User: The target is a DUF86 domain-containing protein.

Target sequence: MAKRILKFFISDILDAANKIENYVESIEDFDDFKNNEEKIDAIVRNFEIIGEAANNIPKEIKLKYPDINWRDMVTMRNILSHEYFQVALQVVWDTIKEDIPNIKLLMEHILKDLEDK

Starting nanobody, numbered sequentially rather than by an antibody scheme: QVQLVESGGGLVQAGGSLRLSCAASGSLAGLIEMGWYRQAPGKQRELVATIRVVMLIIYADSVKGRFTISRDNAKNTVYLQMNSLKPEDTAVYYCRHRLWEDGVKVDYWGQGTQVTVSS

Here is the predicted structure of the unmutated complex.
């Protein structure tokens, strides 16, 4: 995969992660989050963008960054099950608060590695 | 009500490899994290590796580069591939899953599997 195209996929993940953080910036807690259908829809769309971009990254590159759960990033939307919707939203909220900040830092690191070479 | 069963432990020579498996039964709705912990005699249980369901994997510094955590969603099984084993890796290895249940985080633990690395 050409280095330029790989940078686009990594940038897509970073941009989508930034959008997710922007969407929740004004949301105080989980109760506010779970009741904001429009923001939930936008956030889910950005998790799909992350998954699609991660799916296009070569295995050789993924092996260099073992702190990233590349495989499960592809399937994030599958967490939203209608049978356990409230629990699924708790998992999404937990991911936004616990995983997204670190994913942004890791994507920035990868972009620097690719640009420096 | 989640039950975890570890397998794959045993006796192995230093430098060797083992693959641990943790099969889960019951409802995994709300699953956020899976991990492996270990406890050597006379020591506290310590983190070996965790895999968050969505985005992050964490390894203890002492195993980074030698151990790999992975999962098979179809089998509800999490694995720990242990390579380049050292005598200091000798311990009982425990599987743990963390889930959201009824608005709180709940941990489930397996009963453990013994790993013994001889020099």

Reply: Every structure and binding effect here is a computed prediction, presumably a reasonable guess, but not a measurement.

User: What happens with L31W, M55Y and I57H? Binder L31 grazes target V91. In CDR2, M55 nestles among target F47, I50, M73, T95, D99, I100 and I103, while I57 lies along target D67, I68 and N69.

Reply: The modelled interface deteriorates sharply, and the starting design remains the current lead. The variant cannot be placed reliably. Three bulkier rings may crowd the site, though none can be blamed individually.

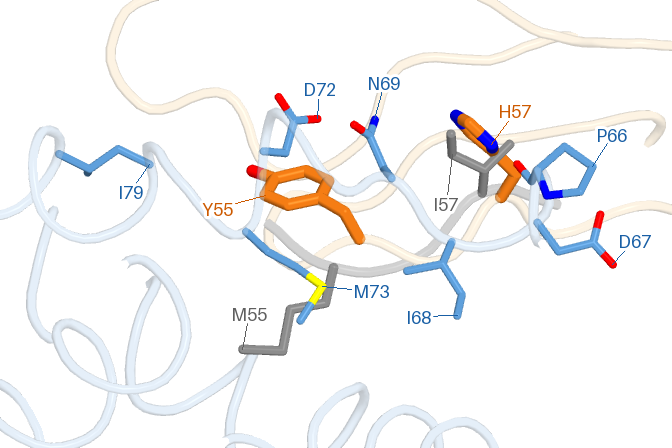
M55Y and I57H near target D67, N69 and M73, with old side chains gray, new ones orange and target residues blue. Throughout, dashed lines are the polar contacts of just the one model drawn; the discussion ignores those that don't recur across predictions.

User: What about Y59W? This CDR2 tyrosine only brushes target P66 and D67.

Reply: The variant is more likely to bind, by the model, and becomes the current lead. W59 hydrogen-bonds to the backbone of target P66, probably through its indole NH. That seems to outweigh losing binder M55's backbone bond to target D99 and binder I57's packing against target D67.

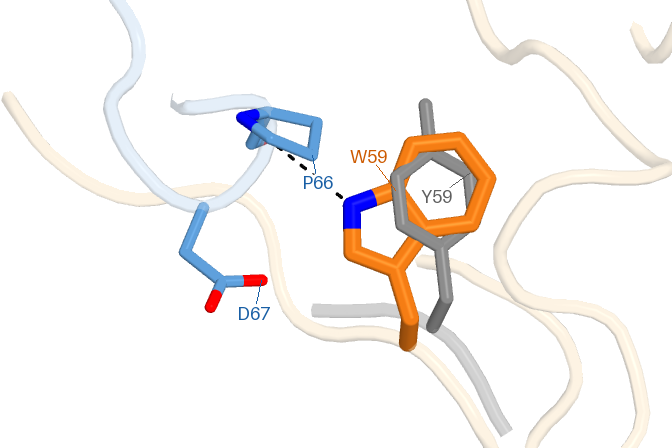
Y59W beside target P66 and D67.

User: And M55W alone? M55 fills the largely hydrophobic pocket around target F47, M73 and I103, and pairs backbones with target N69.

Reply: Binding becomes far less likely, by the model, so M55 stays. Tryptophan keeps the same partners, so the contacts don't explain the drop. Perhaps the pocket accommodates a slim, flexible chain better than a rigid double ring.

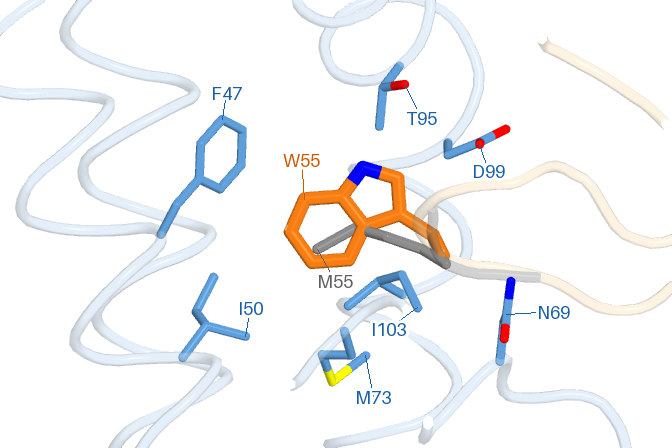
M55W among target F47, M73, T95 and I103.

User: Suppose V53R comes with M55H. In CDR2, V53 makes a backbone hydrogen bond to target N69, and M55 occupies the pocket.

Reply: The modelled interface deteriorates badly, and the current lead holds. No dependable binding position emerges. Burying a polar ring among hydrophobic side chains is plausibly costly, although the arginine may contribute.

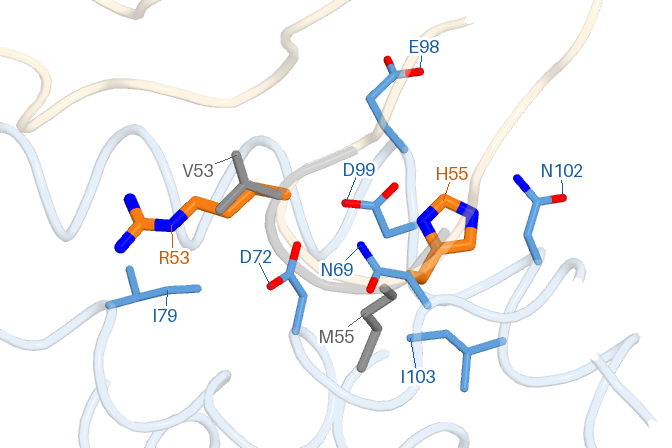
M55H and V53R near target N69, D72 and D99.

User: How do V53N, I57M and W100L fare? Binder V53 bonds to target N69, I57 touches N69 and pairs backbones with target D67, and W100 in CDR3 rests against target Q90 and D94.

Reply: This variant is much less likely to bind, by the model, and is dropped. M57 preserves the contacts, but N53 only skims target D72, L100 keeps just target Q90, and binder W59 loses its bond to target P66. These scattered losses probably add up.

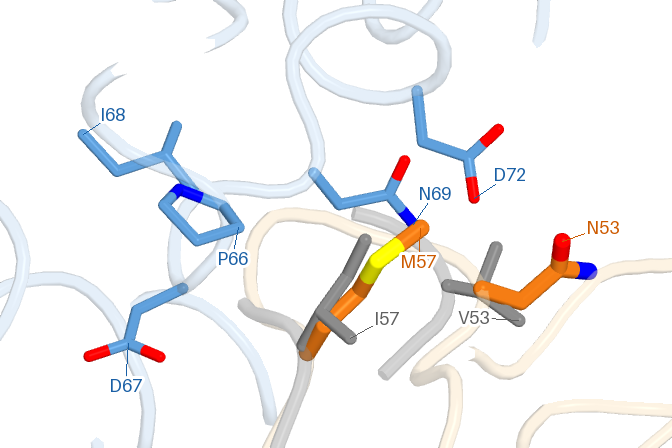
I57M and V53N near target D67, N69 and D72.

User: What of A29P with V54I? A29 in CDR1 leans on target Y84. V54 in CDR2 touches target M76 and T95 and pairs backbones with target M73.

Reply: The modelled interface improves, and both replacements enter the current lead. I54 keeps those contacts and also reaches target I79, while P29 gives up target Y84 and just grazes V87. Fuller hydrophobic packing is a likely reason, though proline could also help by stiffening its loop.

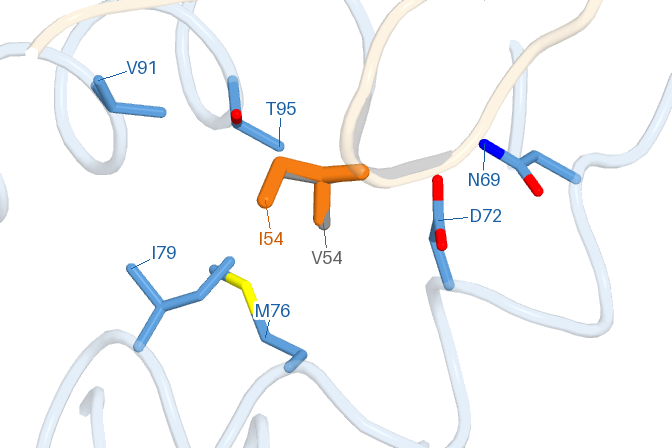
V54I near target M76, I79 and T95.

User: Then G30E and I57Y? G30 in CDR1 sits lightly by target V87 and V91, and I57 runs along target D67 and N69.

Reply: By the model, binding is far less likely, and neither is kept. The complex has no trustworthy arrangement. A charge beside two valines could be unfavorable, as could a large ring where the backbones pair.

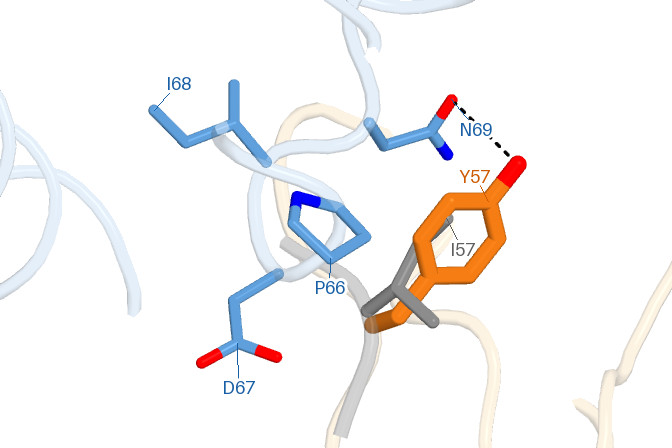
I57Y beside target P66, D67, I68 and N69.

User: Consider P29A, L56G and I57K. Binder P29 brushes target V87, L56 in CDR2 covers target D99, N102 and I103, and I57 adjoins target D67 and N69.

Reply: The modelled interface deteriorates severely, leaving the current lead in place. The nanobody's position becomes uncertain. Glycine removes leucine's packing surface and may loosen CDR2, but its effect cannot be separated from the others.

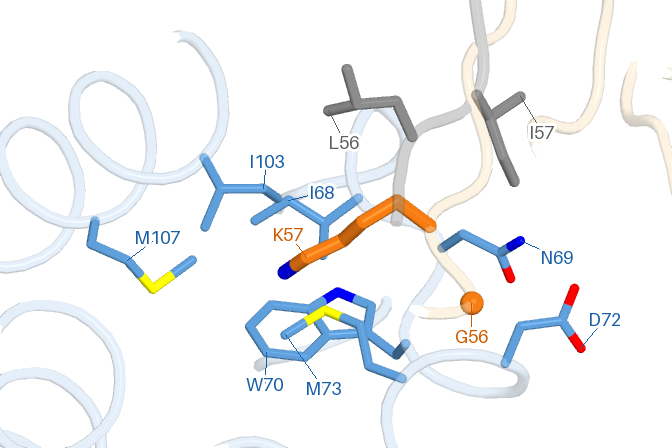
L56G and I57K, overlaid on the earlier design's pose, near target I68, N69 and I103.

User: What do I54L, I57V and W100Y do? Binder I54 contacts target M76, I79 and T95, I57 lies by target D67 and N69, and W100 meets target Q90 and D94.

Reply: The modelled interface is essentially unchanged, so the current lead stays. L54 keeps the same partners, V57 adds packing against target D67, and Y100 hydrogen-bonds to target D94. Binder M55 trades target I50 for M76, and binder I32 loses target D94. These conservative replacements seem to balance out.

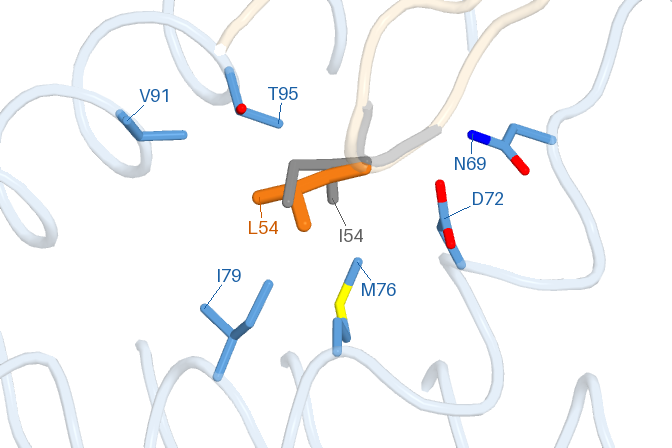
I54L near target M76, I79 and T95.

User: How about V53D, M55L and L56E? Binder V53 now only skims target N69 and D72, M55 fills the pocket, and L56 covers target D99, N102 and I103.

Reply: The variant is far less likely to bind, by the model, and is set aside. It finds no convincing position. The new carboxylates may be repelled by target D72 and D99, which leaves leucine's own fit in the pocket unresolved.

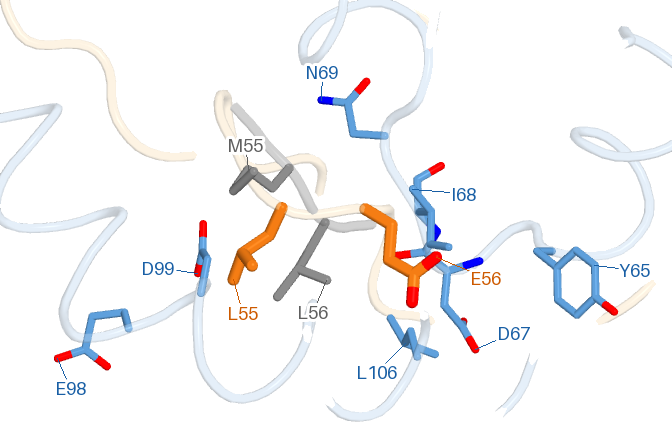
M55L and L56E, overlaid on the earlier design's pose, near target N69, E98 and D99.

User: And V53I by itself, where valine makes only slight contact with target N69 and D72?

Reply: The modelled interface deteriorates, so the current lead keeps valine. I53 gains a backbone hydrogen bond to target N69, so the contacts don't account for the decline.

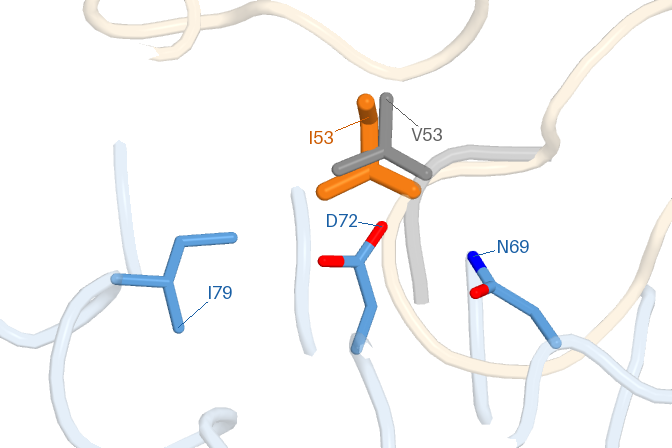
V53I near target N69, D72 and I79.

User: What follows from P29Y, I54F and W100T? Binder P29 grazes target V87, I54 touches target M76, I79 and T95 while pairing backbones with M73, and W100 rests on target Q90 and D94.

Reply: Binding is much less likely, by the model, and the current lead stands. Y29 bonds to target Q90, and F54 adds target D72, V91 and backbone bonds to N69 and D99. However, the pairing with target M73 disappears and T100 has no steady contact. Binder R52 shifts from target N69 and D94 toward E98, and binder I32 leaves target V91. The new contacts apparently cannot offset this rearrangement.

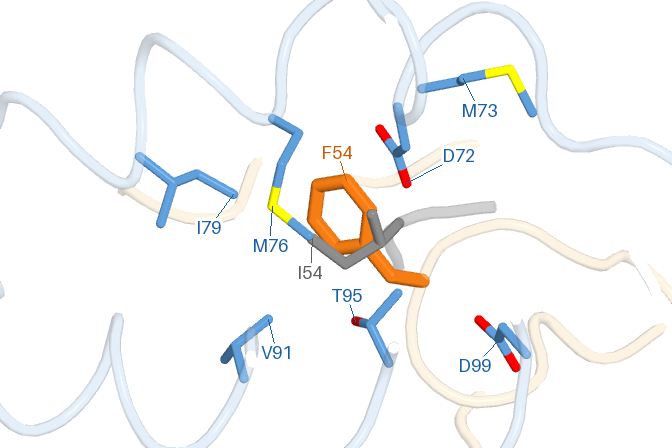
I54F among target M76, I79, V91 and T95.

User: Take M34V, I54R and W59Y. M34 in CDR1 has no steady target contact, I54 sits against target M76, I79 and T95, and W59 bonds to target P66.

Reply: The modelled interface deteriorates greatly, and nothing carries forward. V34 remains out of contact, R54 loses target T95, and Y59 forfeits the P66 bond. Binder M55 also loses target I50 and I100, and binder I32 loses target D94. A charge on a hydrophobic patch and the missing hydrogen bond probably both hurt.

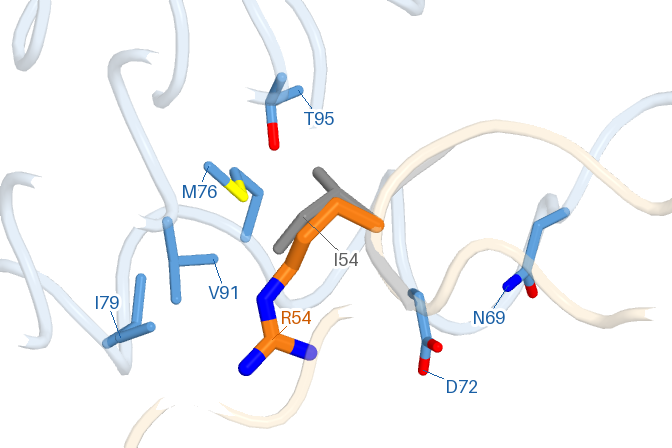
I54R near target M76, I79 and T95.

User: What about I51N with L56D? I51 in CDR2 lightly touches target N69 and D72, and L56 lies over target D99, N102 and I103.

Reply: By the model, this variant is far less likely to bind, so the current lead is retained. Its placement is unreliable. Aspartate would put like charge beside target D99, and asparagine may unsettle the base of CDR2.

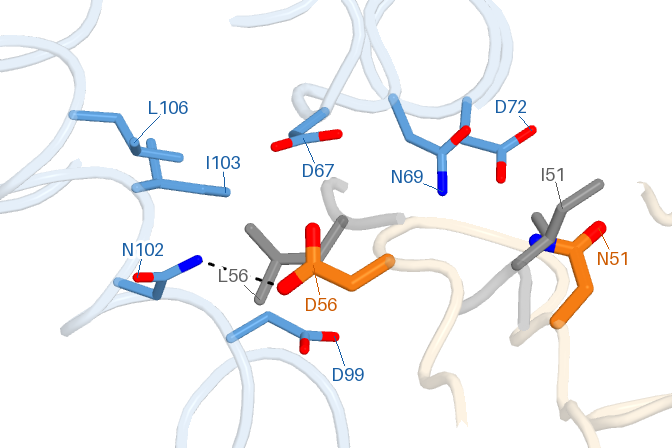
L56D and I51N near target N69, D99 and I103.

User: And R52K with K105Y? R52 in CDR2 forms salt bridges with target D94 and D99, and K105 in CDR3 also bridges to D94.

Reply: The modelled interface deteriorates steeply, and both are discarded. K52 bridges to target E98 and D99, while Y105 touches target V91 and hydrogen-bonds to D94. Target D94 thus loses its positive partners along with binder I32, and binder I54 and M55 lose contacts with target M73. The original charge pairing probably helps seat CDR2.

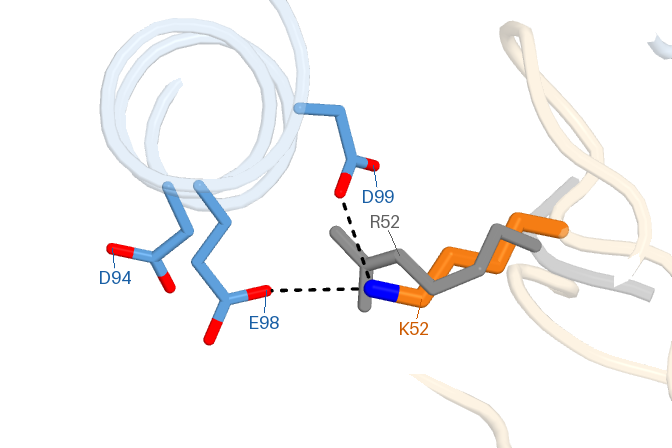
R52K near target D94, E98 and D99.

User: How do G30L, I51Y and K105T turn out? Binder G30 skims target V87 and V91, I51 skims target N69 and D72, and K105 pairs with target D94.

Reply: Binding becomes much less likely, by the model, and the current lead persists. No credible complex forms. Added bulk at two marginal contacts and a lost salt bridge could each contribute.

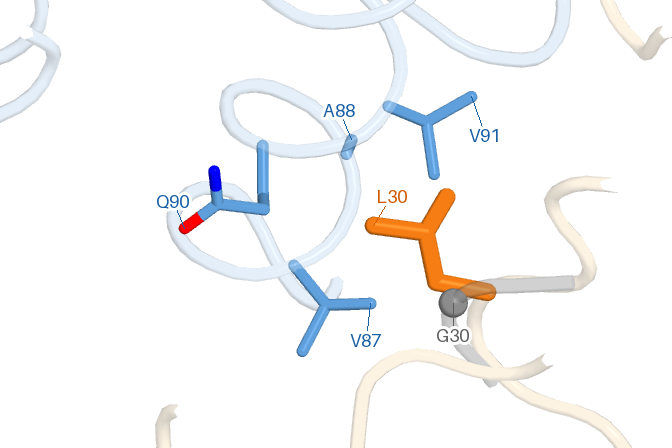
G30L, overlaid on the earlier design's pose, near target V87, Q90 and V91.

User: What happens with V53I, I54Y and R98S? Binder V53 brushes target N69 and D72, I54 contacts target M76, I79 and T95, and R98 in CDR3 has no steady target contact.

Reply: The modelled interface improves, making this the current lead. I53 makes a backbone bond to target N69, and Y54 trades target T95 for V91 while keeping M76, I79 and the M73 pairing. S98 stays out of contact, and binder M55 loses target I50 and I100. Since V53I alone is unfavorable, the gain probably involves tyrosine spanning the hydrophobic patch, an indirect effect of serine, or the combination.

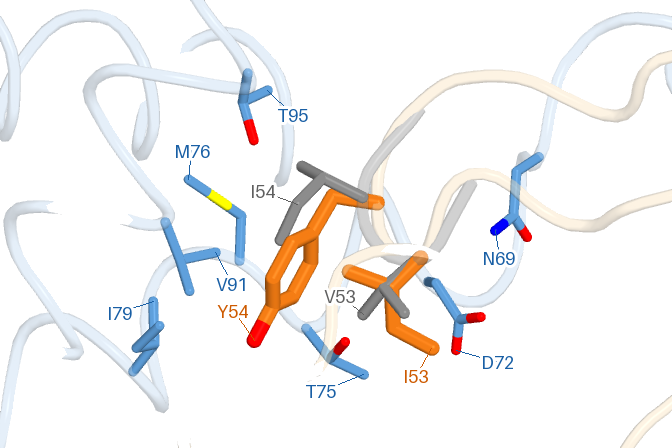
I54Y and V53I near target N69, M76, I79 and V91.

User: Which design is best overall?

Reply: The one carrying A29P, V53I, V54Y, Y59W and R98S. By the model, it is far more likely to bind than the start, and its interface is confidently predicted.

Final sequence: QVQLVESGGGLVQAGGSLRLSCAASGSLPGLIEMGWYRQAPGKQRELVATIRIYMLIIWADSVKGRFTISRDNAKNTVYLQMNSLKPEDTAVYYCRHSLWEDGVKVDYWGQGTQVTVSS

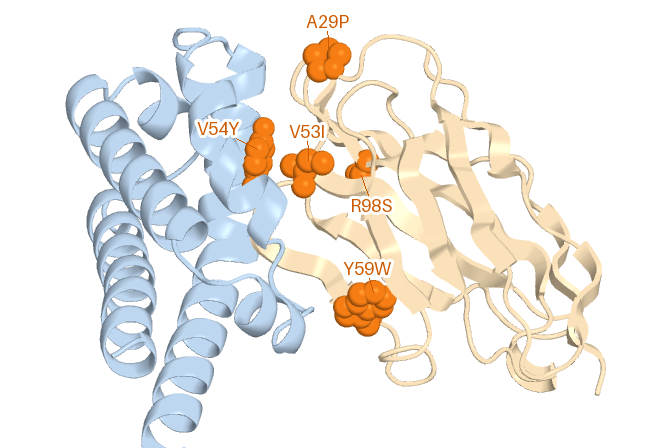
The final complex, with the target pale blue, the binder pale orange and side chains that differ from the start as orange spheres.

User: What does this target want from a binder?

Reply: The predictions favor an interface carried by CDR2, whose backbone pairs with target D67, N69 and M73. On the binder, they favor methionine at 55 for the pocket by target F47 and I103, leucine at 56, and isoleucine or perhaps valine at 57. Position 54 suits an aliphatic residue or tyrosine against target M76 and I79, though aromaticity alone is no guarantee. Tryptophan at 59 bonds to target P66.

Around that core, they favor positive R52 and K105 facing target D94, with R52 also reaching D99. Binder I32 covers target V91, an aromatic at 100 meets target Q90, and the binder's framework K64 and R71 pair with target D67 and D72.

The clearest thing to avoid is tryptophan at 55. Other rings there, charges at 53, 54 or 56, glycine at 56, and rings or lysine at 57 also look unfavorable, though that evidence comes only from combined replacements.